# Designing a nanobody against a DUF6922 protein

The target is the DUF6922 domain-containing protein from the Parcubacteria group: MTLPKFLESFLPSYDISKMDLYNPYDKKLIIEAVLNQGTTKEIKWLFKTYSKREIKNVLRNPSRGCWDARVLNFWTKIFGIKIHPIIYEMAILNLNPQPEKWERWFNFLKKRASKETLRRWQKLGLLKTTR

The starting nanobody, numbered sequentially along its chain: EVQLVESGGGVVQPGGSLRLSCAASGFPFYHFFMSWVRQAPGKGPEWVSSIAPIRGRKLYADSVKGRFTISRDNSKNTLYLQMNSLRPEDTALYYCAKEDFSNDEYTFYSSQGTLVTVSS

Co-folded model of the target and the binder:
Amino acid sequence: MTLPKFLESFLPSYDISKMDLYNPYDKKLIIEAVLNQGTTKEIKWLFKTYSKREIKNVLRNPSRGCWDARVLNFWTKIFGIKIHPIIYEMAILNLNPQPEKWERWFNFLKKRASKETLRRWQKLGLLKTTR
Amino acid sequence: EVQLVESGGGVVQPGGSLRLSCAASGFPFYHFFMSWVRQAPGKGPEWVSSIAPIRGRKLYADSVKGRFTISRDNSKNTLYLQMNSLRPEDTALYYCAKEDFSNDEYTFYSSQGTLVTVSS
């Protein structure tokens, strides 16, 4: 199915002719773009194209830096979804929190970090001896 | 596999300019939030700037706002940092970073870093 042309204005840095509605990365990008920027017409298209479950899954894992706070608040309330405060702050672009928030942010990420991420952080001097 | 290769560092006088580049491969670059981070001698890492994937929304640390410009070219899988009006306190190792949080797992990848030295 060819992607509708309105997505060109929502995804201006992307070649939509190379995107696929069912590719996991493209799907997430499309859902986020339409939820943040769409009017009633585009929103109706979105809910006809993707299941409620697929849209909710994106809202549970919002991409870092891609959300307007008011929009994210609206859709998560509509679907009854709670997002961890750190994930929420990452989604709305809170990238350099106050020192006390930085520690909570870092500890949250560390608990969920891959082994490769922890190795890189150690090389960068981000990990001190803690247990 | 994720690869990030940066270039453009060097020595410059106060008030000068440099442009950093970060070539990305091994992942769908256009999907990802990308950042520049710096680490001055004897200090911890400091976030400098980020650019979001969808509409290219840009963010800057207060210390660089108005002087630095982040940009990306998704067709070339390349991230840029234009640094103007450089100051001695901008001296640091600069590296680009890819971050992802999916399936309750956080992944962080960074380049090796390119040194920027601002001194007379």

Every structure and binding outcome described here is computed, not measured.

## CDR3 and the CDR1 patch

Problem: What does Y109K, at the end of the binder's CDR3 loop, do?

Solution: The modelled interaction gets far weaker, so the starting design stays. Binder Tyr109 lies against target Arg120, whereas the mutant cannot be placed reliably on the target. Lysine probably suits this spot poorly, since it removes a flat ring and brings a positive charge near an arginine.

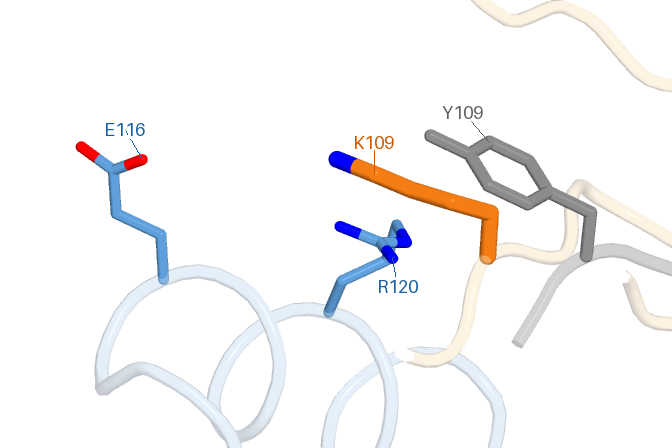
Y109K beside target Glu116 and Arg120, with the old side chain gray, the new one orange and target residues blue. Each close-up shows one of several predicted models, with close polar atoms joined by dashes; the text goes by what most predictions agree on, which may be fewer bonds.

Problem: How does Y30R+F33V+L59Q, in CDR1 and just after CDR2, fare?

Solution: It is predicted to bind far worse and is dropped. Binder Tyr30 contacts target Tyr14, Asp26 and Leu29, Phe33 rests on target Arg64 and Leu93, and Leu59 meets target Leu93 and Leu95. No dependable complex emerges for the mutant. Thinner hydrophobic cover over Leu93 may contribute, but the mutations cannot be judged separately.

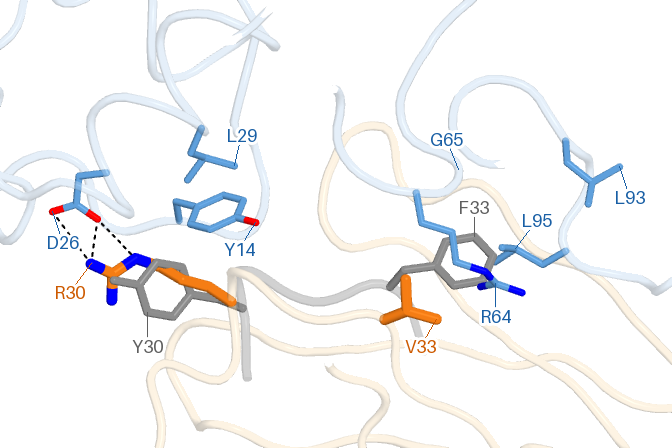
Y30R and F33V with target residues including Tyr14, Asp26, Arg64 and Leu93.

Problem: What follows from Y30S+S102P+D104G, in CDR1 and CDR3?

Solution: The modelled interface improves, making this the best design so far. Binder Ser30 keeps the packing and backbone hydrogen bond with target Tyr14 but gives up Asp26 and Leu29. Binder position 104 trades a salt bridge with target Arg112 for a backbone hydrogen bond to Asn61, and binder Ile54 now reaches target Leu11. Binder position 102 has no lasting contact in either form. Proline and glycine may favor a useful CDR3 turn, though no single mutation can take the credit.

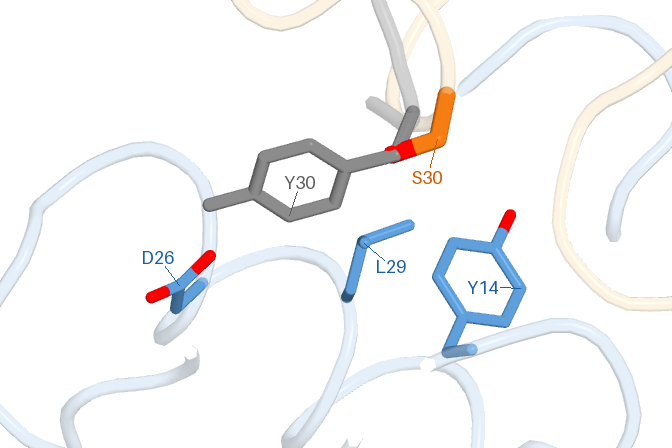
Y30S near target Tyr14, Asp26 and Leu29.

Problem: What happens when E99R reverses a charge in CDR3?

Solution: The mutation is predicted to diminish binding greatly and is not kept. Binder Glu99 forms a salt bridge with target Arg64, and with arginine there the nanobody finds no convincing placement. Replacing attraction with repulsion is the likely cause.

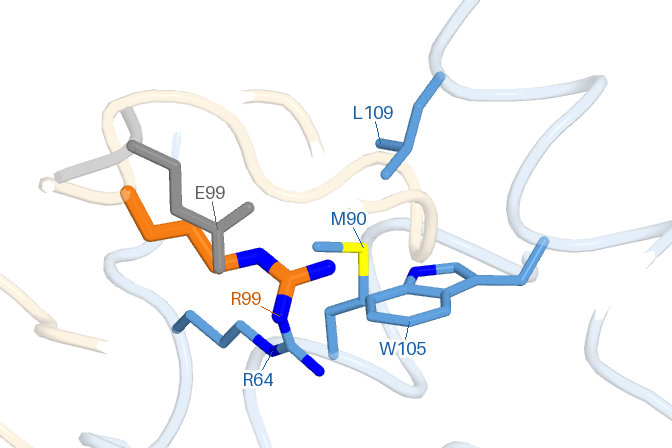
E99R laid onto the earlier design's pose, with target Arg64, Met90, Trp105 and Leu109.

Problem: How does H31F+R57L+F101W, with one mutation in each CDR, compare?

Solution: It is far inferior by the score and is discarded. Binder His31 touches target Tyr25 and Leu29 and hydrogen-bonds to Asp26. Binder Arg57 leans on target Leu93, and Phe101 on target Met90, Phe108 and Leu109. The mutant's arrangement is too uncertain to read. Phenylalanine cannot make histidine's hydrogen bond, and tryptophan may crowd its site, but neither effect is isolated.

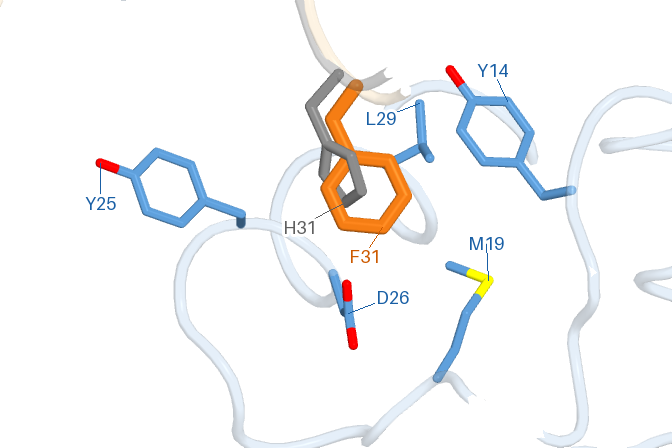
H31F among target Tyr14, Met19, Tyr25, Asp26 and Leu29.

## In and around CDR1 and CDR2

Problem: What is the effect of F29L, in CDR1?

Solution: The modelled interaction gets much stronger, and this becomes the best design so far. Neither Phe29 nor Leu29 of the binder touches the target steadily. Elsewhere, binder Ile54 gains packing with target Glu32 and Ala33, and binder Arg72 gains a hydrogen bond to target Tyr14. The effect seems indirect: a smaller side chain may let the neighboring loops settle differently.

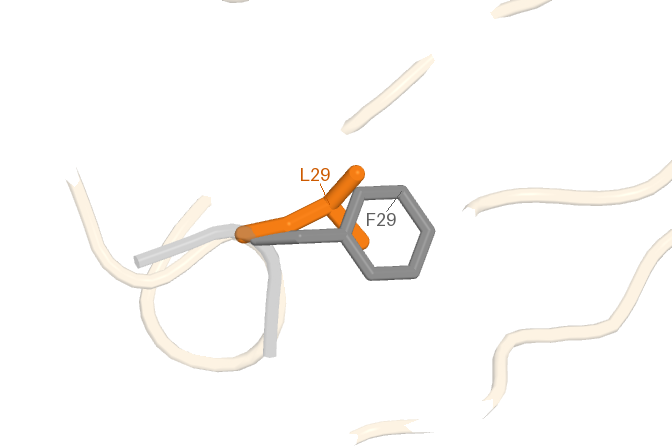
F29L, with no target residue close enough to be drawn.

Problem: What comes of I54N+R57F+Y106R, in CDR2 and CDR3?

Solution: The modelled interface deteriorates sharply, and the mutant is set aside. Binder Ile54 nestles among target Leu11, Leu29, Glu32, Ala33 and Cys66, while Arg57 hydrogen-bonds to the backbone of target Leu93. Binder Tyr106 lies against target residues including Leu109, Thr117 and Trp121. The mutant has no trustworthy binding mode, plausibly because polar or charged groups enter two largely hydrophobic sites.

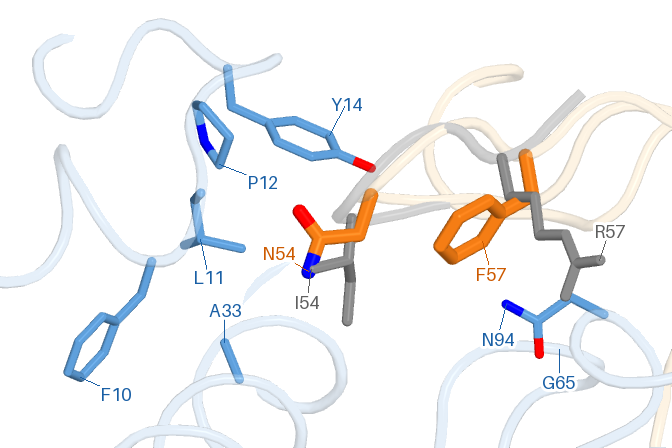
I54N and R57F with target residues including Leu11, Tyr14, Ala33, Gly65 and Asn94.

Problem: Does K58T, at the end of CDR2, alter the prediction?

Solution: Predicted binding is about the same, so binder Lys58 stays. Neither side chain has a steady partner on the target, which may explain the tolerance. Binder Arg57 and Gly104 gain hydrogen bonds to target Gly65 and Asn61 respectively, while binder Arg55 loses its packing against target Gln37.

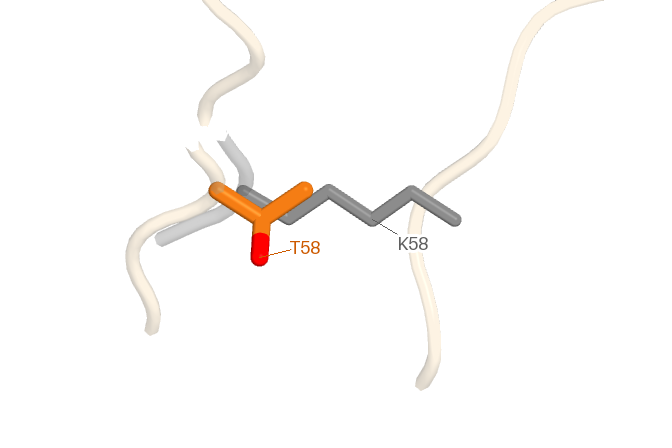
K58T, with no target residue near enough to be shown.

Problem: How does the binder respond to S30N, in CDR1?

Solution: It is predicted to bind worse, and serine stays. Binder Asn30 keeps the same contacts with target Tyr14. Binder Arg72 loses its hydrogen bond to that tyrosine, while Arg57 gains one to the backbone of target Ile92. These shifts do not clearly explain the decline.

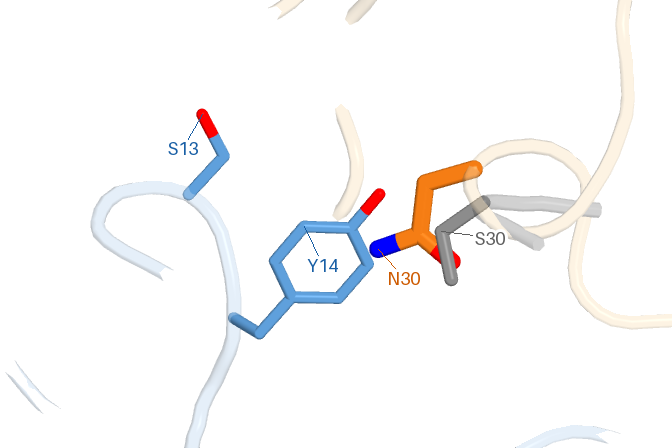
S30N beside target Ser13 and Tyr14.

## The CDR3 aromatics and the CDR2 tip

Problem: What does F32H+F33A+Y106V, in CDR1 and CDR3, bring?

Solution: The modelled interaction weakens greatly, and none of the mutations is kept. Binder His32 and Ala33 still meet target Tyr25 and Arg64 respectively. Binder Val106 retains target Leu109 and a backbone hydrogen bond to Thr117, but loses tyrosine's wider packing, including target Trp121, and its backbone pairing with target Arg112 and Ser114. Binder Arg55, Arg72 and Phe101 also lose contacts, while framework Pro45 and Trp47 gain some. Position 106 is a likely contributor, though it is not tested alone.

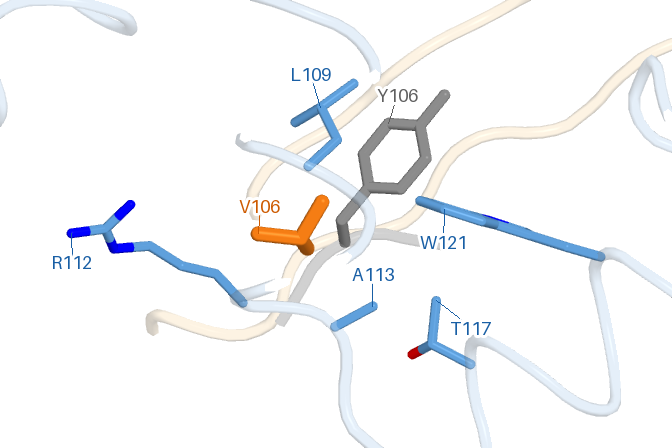
Y106V with target Leu109, Arg112, Ala113, Thr117 and Trp121.

Problem: What if R55G removes a side chain at the tip of CDR2?

Solution: The mutant is inferior by the score, so arginine remains. Binder Arg55 lies along target Gln37 and hydrogen-bonds to it, whereas glycine makes no stable contact. A backbone hydrogen bond to target Tyr14 also shifts from binder Ile54 to Pro53. Losing Gln37, perhaps along with loop rigidity, probably accounts for the cost.

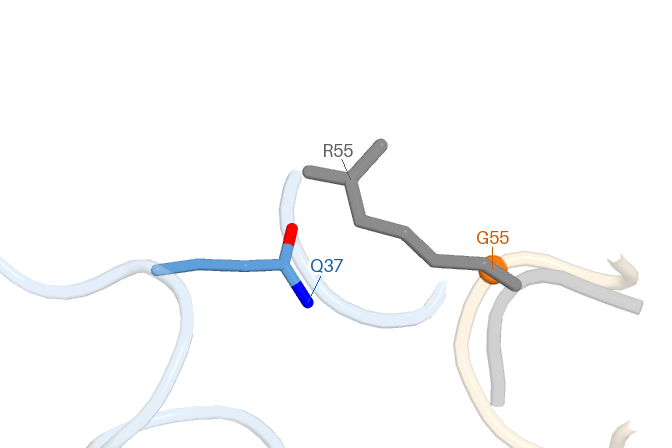
R55G next to target Gln37.

Problem: Where does K58T+F101Y+F108L, in CDR2 and CDR3, lead?

Solution: The modelled interface deteriorates, leaving the best design so far unchanged. Binder Tyr101 keeps target Leu109 but exchanges target Phe108 and Arg112 for Met90. The binder's own Phe108 covers target Thr117, Arg120, Trp121 and Leu124. Leucine packs against only Trp121, although its backbone hydrogen-bonds to Thr117 and Arg120. Since K58T alone is neutral, the aromatic replacements are the likelier cause.

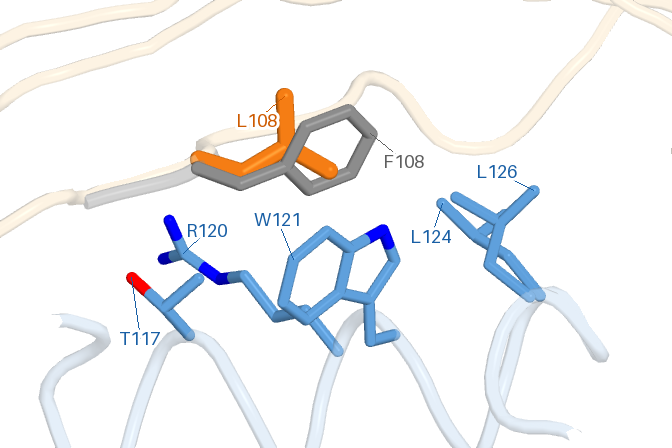
F108L with target Thr117, Arg120, Trp121, Leu124 and Leu126.

## The loops around target Tyr14

Problem: What does S30M do in CDR1?

Solution: The modelled interaction holds roughly steady, and serine is retained. Binder Met30 preserves the contacts with target Tyr14 and adds packing against Ser13, but binder Arg72 and Asn74 lose their hydrogen bonds to those residues. The gain and losses may cancel.

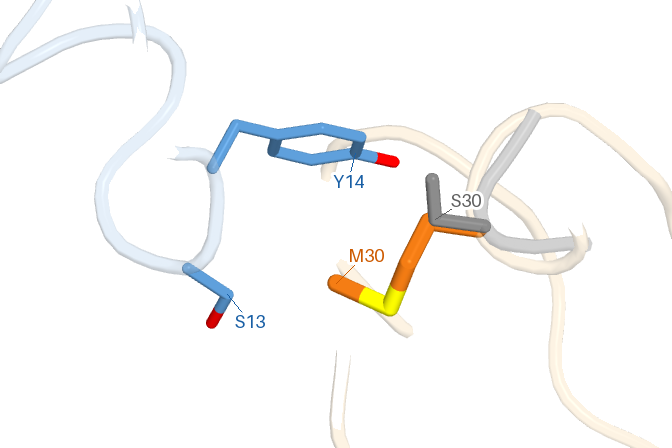
S30M beside target Ser13 and Tyr14.

Problem: How does P28S+S30Y+F108E, in CDR1 and CDR3, turn out?

Solution: It is predicted to bind much worse and is dropped. Binder Pro28 rests on target Tyr25, Ser30 on target Tyr14, and Phe108 on the target helix bearing Trp121 and Leu124. The mutant yields no reliable complex. Because the starting design accommodates Tyr30, a likelier culprit is the glutamate, whose charge would face a hydrophobic patch.

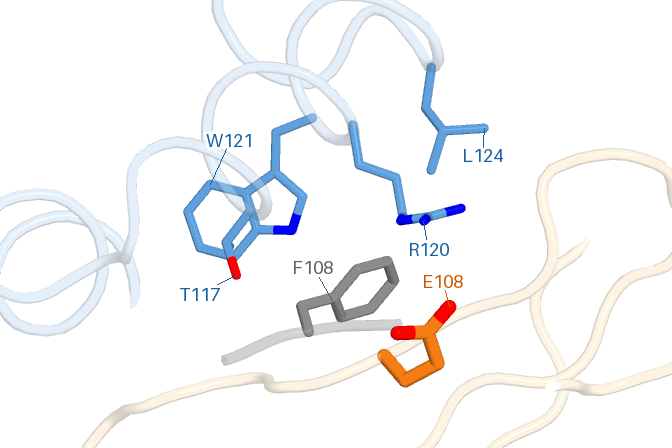
F108E laid onto the earlier design's pose, with target Thr117, Arg120, Trp121 and Leu124.

Problem: What about P28S+S30R+P102S, in the same two loops?

Solution: Predicted binding barely changes, and the mutant is not carried forward. Binder Ser28 loses proline's contact with target Tyr25, and His31 parts from target Tyr14. Binder Arg30 holds that tyrosine and adds a salt bridge to target Asp26, while Ser102, like proline, has no steady contact. Binder Arg55 and Arg57 gain salt bridges to target Asp68. The new charge pairs may merely offset the lost packing.

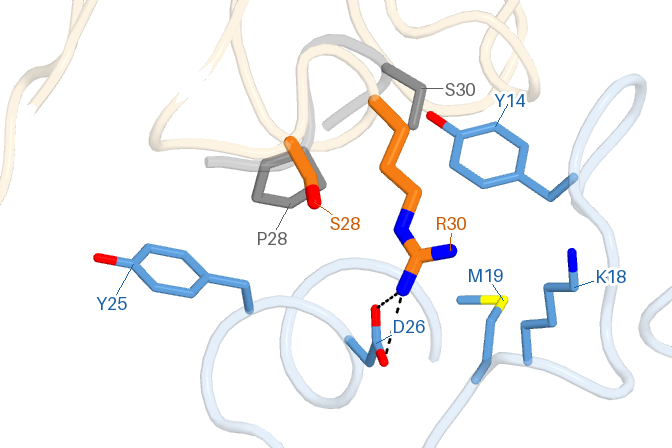
S30R and P28S with target Tyr14, Lys18, Met19, Tyr25 and Asp26.

Problem: What results from P53Y+R57H+L59V, in and just after CDR2?

Solution: The modelled interaction gets far weaker, so the mutant is discarded. Binder Tyr53 keeps proline's contact with target Cys66, reaches Leu29, and hydrogen-bonds to target Glu32 and Ser63. Binder His57 touches target Leu93 without arginine's hydrogen bond to its backbone, and Val59 still meets target Leu95. The contacts do not explain so large a decline, though losing proline may unsettle the loop.

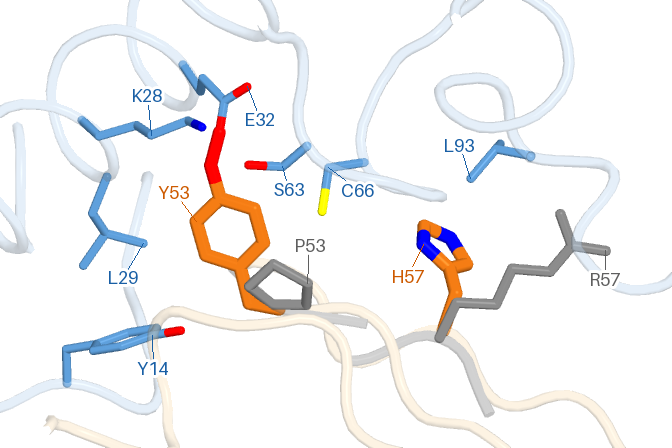
P53Y and R57H with target residues including Leu29, Glu32, Ser63, Cys66 and Leu93.

## The whole interface

The best design overall carries F29L+Y30S+S102P+D104G: EVQLVESGGGVVQPGGSLRLSCAASGFPLSHFFMSWVRQAPGKGPEWVSSIAPIRGRKLYADSVKGRFTISRDNSKNTLYLQMNSLRPEDTALYYCAKEDFPNGEYTFYSSQGTLVTVSS

It is predicted to bind far better than the starting design, with moderate confidence in the modelled interface.

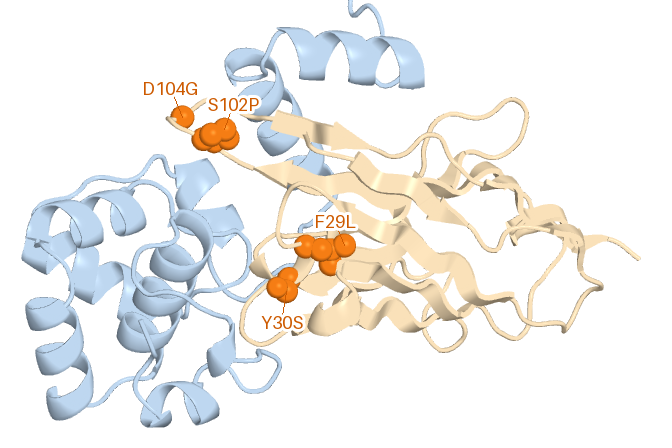
The final complex, with the target pale blue, the binder pale orange and side chains that differ from the start as orange spheres.

The predictions favor a binder with aromatic side chains at 101, 106, 108 and 109 against the target stretch from Phe108 to Leu124, and hydrophobic Ile54 near target Leu11, Leu29 and Ala33. Except at binder position 109, this evidence comes from contacts and combined mutations. Single mutations support an acidic residue at binder 99 for target Arg64, and a long hydrogen-bond donor at 55 for target Gln37.

In the binder's CDR1, the predictions favor Leu29, apparently for loop shape, and His31 supplies a hydrogen bond to target Asp26. Binder position 30 holds target Tyr14 through its backbone and accepts serine or methionine better than asparagine. Pro102 and Gly104 are supported only as a set with Ser30.

The predictions argue against positive charge at binder 99 or 109, against shrinking or charging its aromatic anchors, and against remodelling CDR2 simply to add contacts.